The binder lay across a mixed patch on the target, a ChrR-like cupin domain-containing protein from Pseudomonadota. Strands and loops there offered a few greasy and aromatic side chains, several prolines, an exposed asparagine, scattered lysines and one nearby aspartate. Structures and outcomes alike were computed from a structural model, so the effects below are likely but unverified.

Target sequence: MNSNLAALSVVFAIGCLGSSTGWAEPGDYIMVTPKDIKWADNPALPKGAKTAVIQGDPKVGPYIVRVKLPPNYIIPAHTHPDERTVTVISGTWYHGDGDKFDAAKLHEFPAGSIFGEGHVRHFGASKGTEVILQVEGPGPNGIDYVNPADDPRKK
Starting binder sequence: SEASDELFEVQAYLVPKDHLRDPKGVLMMDKFDEDGNSKLTPEEQKAMEDAMDPEDREAFRRYLELRRLVAAEEKAA

Here is the predicted structure of the unmutated complex.
């Protein structure tokens, strides 16, 4: 053990900071209704998408996030750094595997559906309804486009 | 709606042909205002259309029209 642990510990005790989770509540669990959700623009997705962190810190560890997507929306082919589970909360999402958007490869996921995604290249779309997805993963959350020109962060 | 269904089908036709990018490579979906009007300059649109065969060009012009129609439907709702 550190021979001067007590001296160093005084500084550590004073420096204790707030929680690393954005939505953590008193006790050991979250309590979030739809009205509590804080939507923000997501610069990593094509214009119009909004994201909310429900639990955790997606940059570094386990998380629950919600993604709100407008109607008639396309996410071009991409991958994620983690393997995650997607639940369709409302609307109908269309999701397919491949290097390039191809409607013939889309599978329909109405509200209540659950599917996985991650390192395998995939793409998605909405039709005439807004879609809300919930994404849960071990982290880090992120997105890497197959075609760099599709990355709205690089424009 | 019928316009929304057609927009999806026209997108599905054009995306694999790589026809929904402006001359700088920006996705067309990022090139619309809140009324559904294209932000393409006339020169940019001509450059895109000149690179398309006639059937694809017709589909692209319909895509632009459908974006306006869908935006109008969303405002009325």

The binder met this patch with its first helix, the loop after it and its third helix. On the first helix, Ser4, Leu7, Phe8, Gln11, Val15 and Pro16 touched the target's Asn72, Ile74, Phe101, Lys100, Leu106 and Lys127. In the loop, Arg21 paired with the target's Asp150, while Val26, Leu27, Met29 and Asp30 met Pro46, Lys47, Tyr73, Ile74, Pro76 and Lys155. From the third helix, Arg67 hydrogen-bonded to the backbone of Asn72. All changes named below are in the binder.

## Variant L7R/Q11L/A12V

Three changes fell on the first helix. Leu7 had packed against the target's Asn72 and Gln11 against its Ile74, while Ala12 only grazed Phe101 and Ala103. The computed verdict on L7R/Q11L/A12V was reduced binding, and the working design stayed as it was. The model found no reliable placement for the variant, so no new contacts could be read. The bulkier Val12 may have crowded Phe101 and Ala103, but the three changes were not separated.

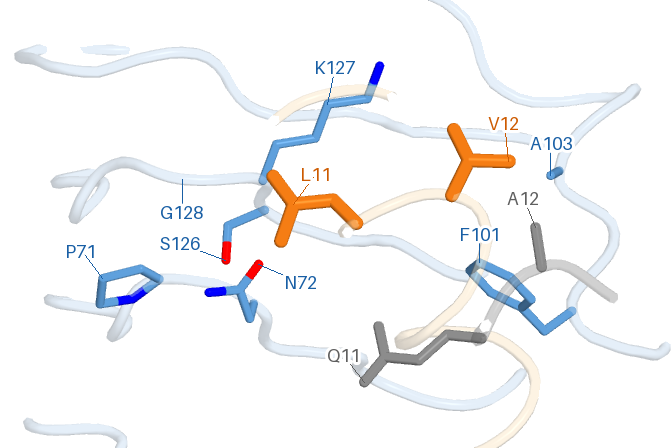
Q11L and A12V laid onto the earlier design's pose, with the old side chains gray, the new ones orange and target residues, including Asn72, Phe101 and Ala103, blue. Dashes in these pictures mark polar contacts in a single prediction; the text follows the consensus of the predictions, so the two can differ.

## Variant F8M/G25E

Phe8, on the first helix, had packed against the target's Leu106 and Lys127. Gly25, in the following loop, had only skirted Ala149 and Lys155. Variant F8M/G25E, judged against the target, showed a predicted loss in affinity and was not kept. Its position on the target was too uncertain to give contacts. Methionine is greasy but lacks phenylalanine's aromatic ring, which may have mattered here.

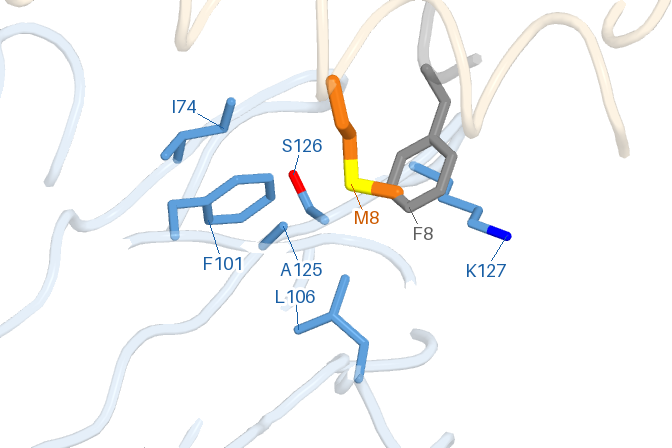
F8M beside the target's Phe101, Leu106 and Lys127.

## Variant L7A/F8I

Two neighbors on the first helix changed together: Leu7, which had packed on the target's Asn72, and Phe8, which had packed on Leu106 and Lys127. The predicted effect of L7A/F8I on binding, judged against the working design, was a reduction, and neither change was carried forward. No trustworthy new contacts emerged. Both replacements were smaller, so the helix probably offered less surface to the target.

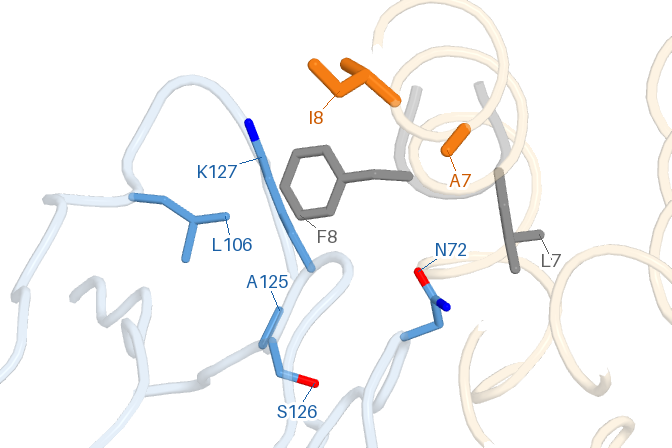
L7A and F8I laid onto the earlier design's pose, near the target's Asn72, Leu106 and Lys127.

## Variant L7A/L27Y/V70Q

Leu7 had packed on the target's Asn72, and Leu27, in the loop, on Pro46 and Pro76. Val70, on the third helix, had come only lightly near Asn72. In terms of binding the target, L7A/L27Y/V70Q presumably made the binder inferior to the working design, which was retained. The model could not fix the new side chains in place. Ala7 and the polar Gln70 may both have weakened greasy cover around Asn72, though the share of each is unknown.

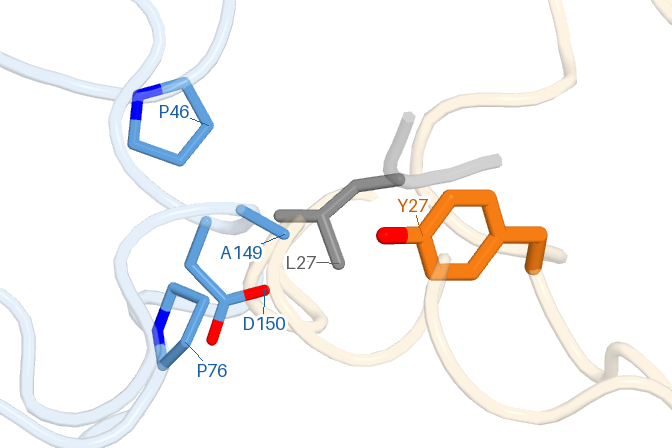
L27Y laid onto the earlier design's pose, near the target's Pro46, Pro76 and Asp150.

## Variant V26G/D30S

Both changes fell in the loop. Val26 had packed on the target's Lys155; Asp30 had packed on Lys47 and hydrogen-bonded to its backbone. According to the structural model, V26G/D30S increased binding to the target, and both changes entered the working design.

Gly26 made only slight contact with Ala149, Asp150 and Pro152, and Ser30 kept its packing on Lys47 but lost the hydrogen bond. Elsewhere, Pro16 packed on Lys100, Asp18 formed a salt bridge with Lys100, and Leu27 reached Ile74. The binder's Lys39 no longer sat close to Lys47, and relief of that like-charge repulsion may have helped.

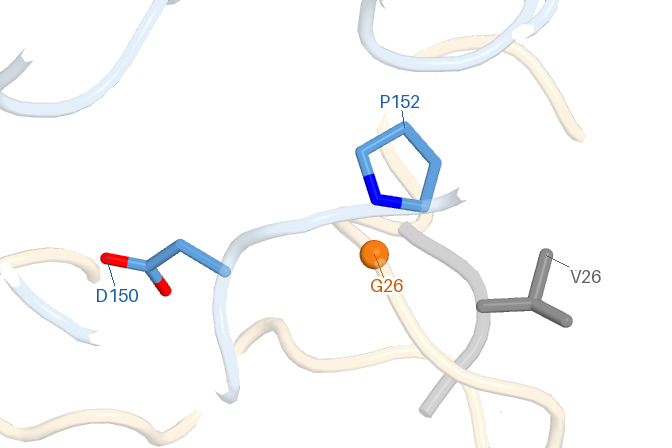
V26G, with the old binder laid onto the new pose, near the target's Asp150 and Pro152.

## Variant S4G/L7I/R21K

Ser4 had sat lightly by the target's Asn72 and Gly128, and Leu7 had packed on Asn72. Arg21 had packed on Ala149 and held a salt bridge with Asp150. The S4G/L7I/R21K variant was predicted to bind the target far less tightly than the working design, which stood unchanged. No dependable contacts were available for it. Lysine keeps arginine's positive charge and isoleucine matches leucine's size, so neither charge nor bulk readily explains so large a drop.

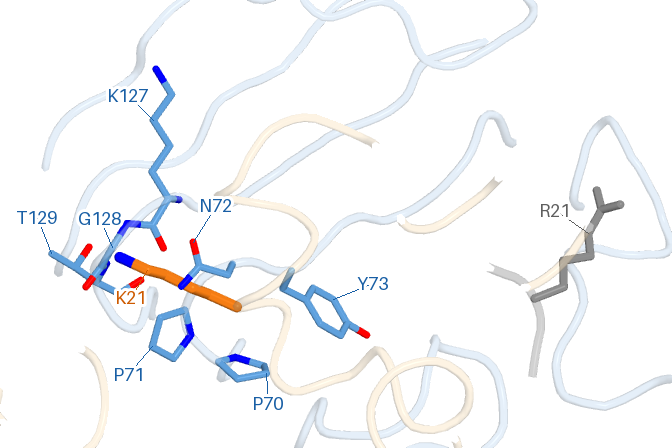
R21K laid onto the earlier design's pose, with target residues including Asn72, Tyr73 and Lys127.

## Variant P16G/M29L

Pro16, on the first helix, had packed on the target's Lys100 and hydrogen-bonded to it through its backbone. Met29, in the loop, had packed on Tyr73 and Ile74. The computed verdict on P16G/M29L was essentially unchanged binding, and neither change was adopted.

Gly16 kept the backbone hydrogen bond but lost the packing, while Leu29 still packed on Tyr73 and Ile74. Phe8 gained Tyr94 and Ala12 gained Phe101, as Arg21 left Ala149. Leucine and methionine are both greasy and similar in size, which fits the preserved contact at position 29.

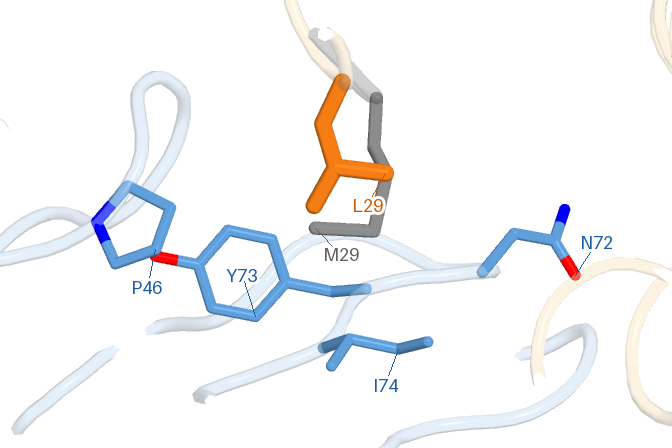
M29L against the target's Tyr73 and Ile74.

## Variant Q11A/R21F/S30D

Gln11 had packed on the target's Ile74. Arg21 had packed on Ala149 and paired with Asp150, and Ser30 had packed on Lys47; S30D restored the starting residue. Variant Q11A/R21F/S30D, judged against the target, showed a large predicted loss in affinity, and the working design was left alone. Its new contacts could not be resolved. Phenylalanine has no charge with which to answer Asp150, a plausible part of the loss.

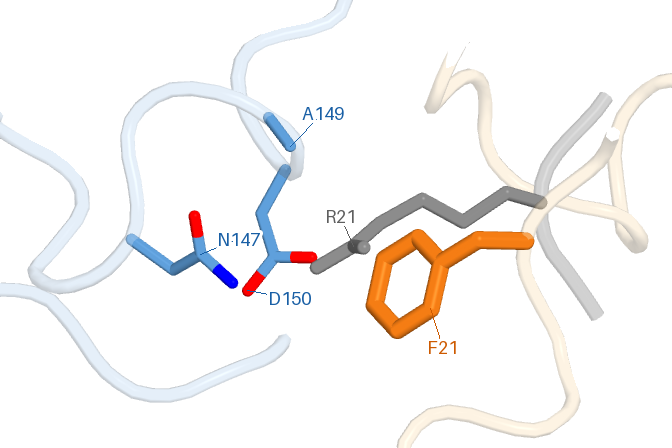
R21F near the target's Asn147, Ala149 and Asp150.

## Variant Q11R/G25Y

Gln11 had packed on the target's Ile74, whereas Gly25 had held no steady contact. The predicted effect of Q11R/G25Y on binding, judged against the working design, was a severe reduction, and both changes were dropped. The model gave no firm arrangement for either new side chain. A charged arginine probably suited the greasy Ile74 poorly, but the bulky Tyr25 could equally have contributed.

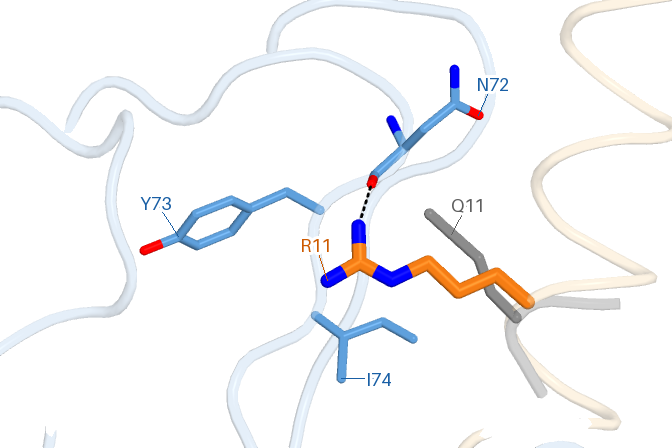
Q11R near the target's Asn72, Tyr73 and Ile74.

## Variant A12H

This single change replaced Ala12, which had lightly touched the target's Phe101 and Ala103 from the first helix. In terms of binding the target, A12H presumably made the binder far inferior to the working design, which kept its alanine. No reliable new contact was seen. Histidine is much larger than alanine, so crowding against Phe101 and Ala103 is a reasonable inference.

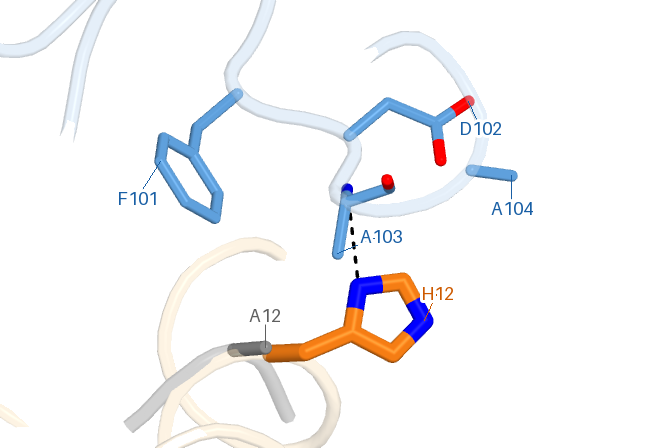
A12H near the target's Phe101 and Ala103.

## Variant K24R/M29L/R67K

Lys24 had sat loosely near the target's Lys155, and Met29 had packed on Tyr73 and Ile74. Arg67, on the third helix, had hydrogen-bonded through its side chain to the backbone of Asn72. According to the structural model, K24R/M29L/R67K strongly decreased binding to the target, and none of it was carried forward. The variant's contacts stayed undefined. M29L had been tolerated beside P16G, so suspicion falls on its companions here, but nothing isolated them.

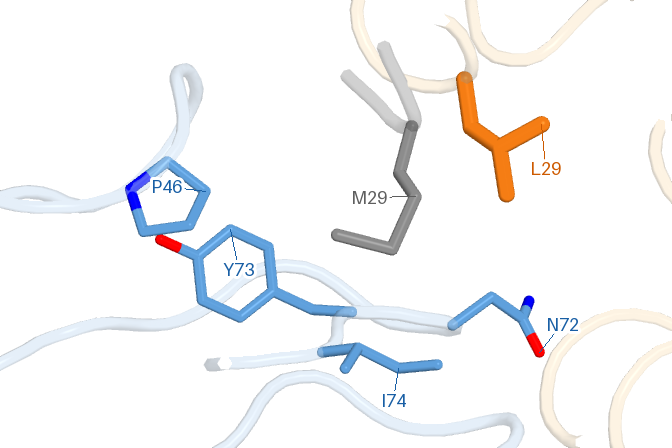
M29L laid onto the earlier design's pose, near the target's Tyr73 and Ile74.

## Variant E74R

Glu74, near the end of the third helix, had made no steady contact with the target. The E74R variant was predicted to bind the target more tightly than the working design, and Arg74 was kept.

Arg74 packed on the target's Pro71 and hydrogen-bonded to Asn72. Ser4 gained a backbone hydrogen bond to Asn72 and Gln11 a side-chain one to that residue's backbone, while Pro16 lost its packing on Lys100. Arginine's long, polar side chain probably let it reach a loop that glutamate had left untouched.

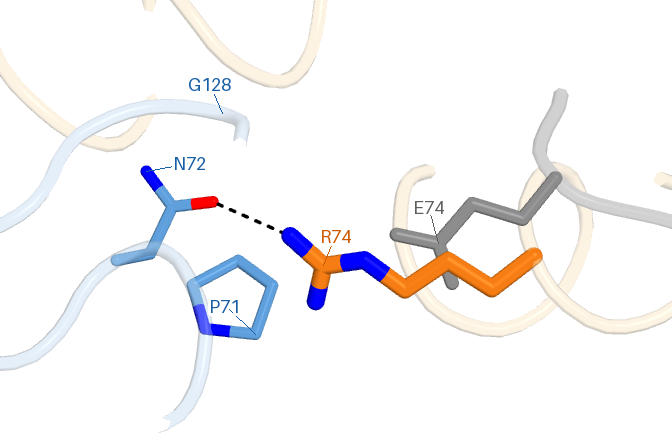
E74R near the target's Pro71, Asn72 and Gly128.

## Variant Q11T/S30W/R67Q

Gln11 had packed on the target's Ile74 and hydrogen-bonded to the backbone of Asn72. Ser30 had packed on Lys47, and Arg67 had lain lightly by Asn72. The computed verdict on Q11T/S30W/R67Q was markedly reduced binding, and the working design persisted.

Thr11 only brushed Ile74, Gln67 touched nothing steadily, and Trp30 packed on Pro46 and Lys47. Ser4 lost its hydrogen bonds to Asn72, and Phe8 its packing on Ala103. Threonine was probably too short to replace glutamine's contacts, and Trp30's added packing did not make up the deficit.

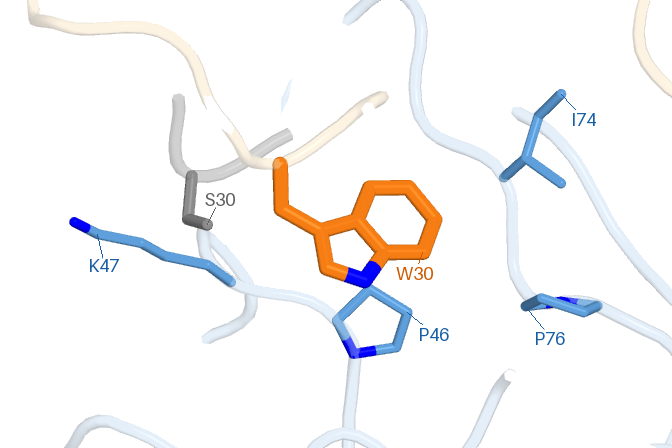
S30W near the target's Pro46 and Lys47.

## Variant G25T/M28L/K31D

All three changes fell in the loop. Gly25 had only grazed the target's Ala149, and Met28 and Lys31 had made no steady contact. Variant G25T/M28L/K31D, judged against the target, showed a large predicted gain in affinity, and all three changes joined the working design.

Thr25 hydrogen-bonded to Lys155 through its backbone, Leu28 packed on Ile74 and Pro76, and Asp31 packed on Lys47 and formed a salt bridge with it. Phe8 also gained Phe101, Gln11 gained Asn72 and Leu27 gained Asp150. Ser4 lost a hydrogen bond to Asn72, and Arg21 and Gly26 lost contacts with Ala149. Swapping a positive charge for a negative one near Lys47 probably helped.

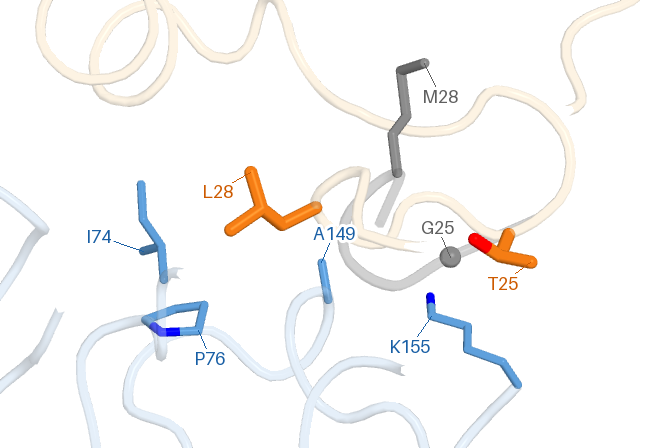
G25T and M28L near the target's Ile74, Pro76, Ala149 and Lys155.

## Variant D31M

Asp31 had packed on the target's Lys47 and held a salt bridge with it. The predicted effect of D31M on binding, judged against the working design, was a reduction, and Asp31 remained.

Met31 made no steady contact. Phe8 shifted from Phe101 and Ala103 to Ala125, Val15 gained Ile74, and Gln11 lost its packing on Asn72. As a lone change, this tied the loss to position 31, where methionine had no charge to offer Lys47.

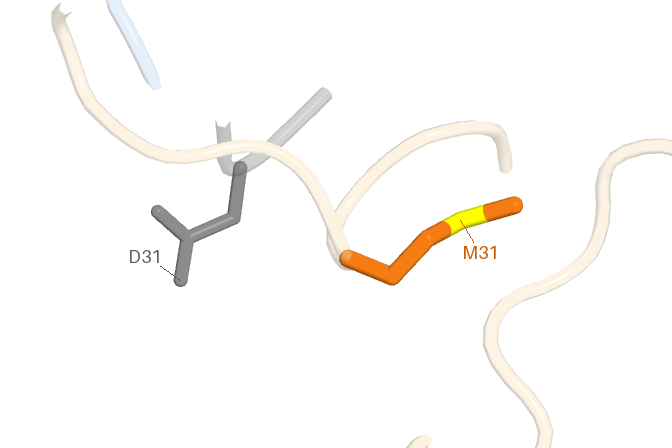
D31M, with the old binder laid onto the new pose and no target residue close enough to be drawn.

## Variant V70A

Val70, on the third helix, had made only light contact with the target's Asn72. In terms of binding the target, V70A presumably made the binder far inferior to the working design, and valine stayed.

Ala70 lost that contact. Ser4 lost its backbone hydrogen bond to Asn72, Phe8 its packing on Phe101, and Gln11 its packing on Asn72. The smaller side chain may have loosened the fit around Asn72, though so light a contact hardly accounts for the size of the effect.

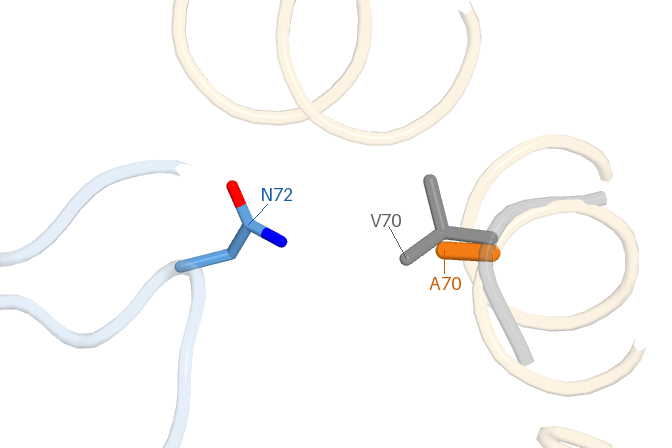
V70A near the target's Asn72.

## The final design

The best design overall was the one completed by G25T/M28L/K31D, which also carried V26G, D30S and E74R. It was predicted to bind far better than the starting design.

Final binder sequence: SEASDELFEVQAYLVPKDHLRDPKTGLLMSDFDEDGNSKLTPEEQKAMEDAMDPEDREAFRRYLELRRLVAAERKAA

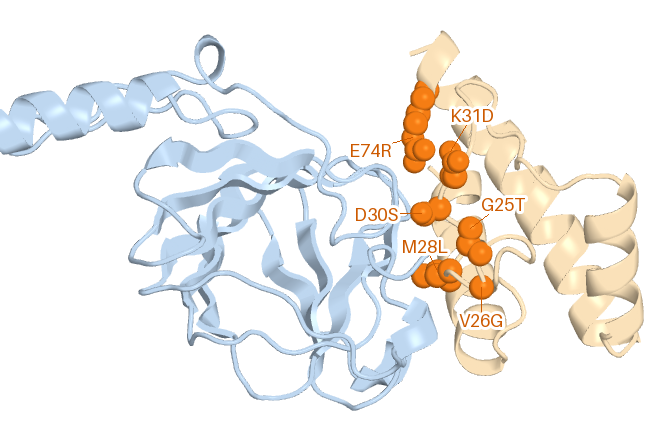
The whole final complex, with the target pale blue, the binder pale orange and the side chains that differ from the start shown as orange spheres.

## What this target favored

The predictions favored a greasy, closely fitted first helix. Leu7 and Phe8 lost ground with every replacement tried, though always alongside other changes. Position 12 favored a small residue, as A12H showed alone. Gln11 served both Asn72 and Ile74, and leucine, alanine, arginine and threonine all accompanied losses.

Around Asn72, the predictions favored Arg74 and Val70, each supported by a single change. Arg67 also appeared worth keeping, with less certainty. In the loop, an acid at position 31 suited Lys47, and Arg21 opposite Asp150 was best left alone, although R21K showed that charge may not be the whole story. Leu28 and Thr25 arrived together with Asp31, so their separate worth is unknown. Position 29 accepted leucine in one of two combinations.

The patterns to avoid were bulk at position 12, lost charge pairing at position 31 and, more tentatively, trimmed or charged side chains along the greasy face of the first helix.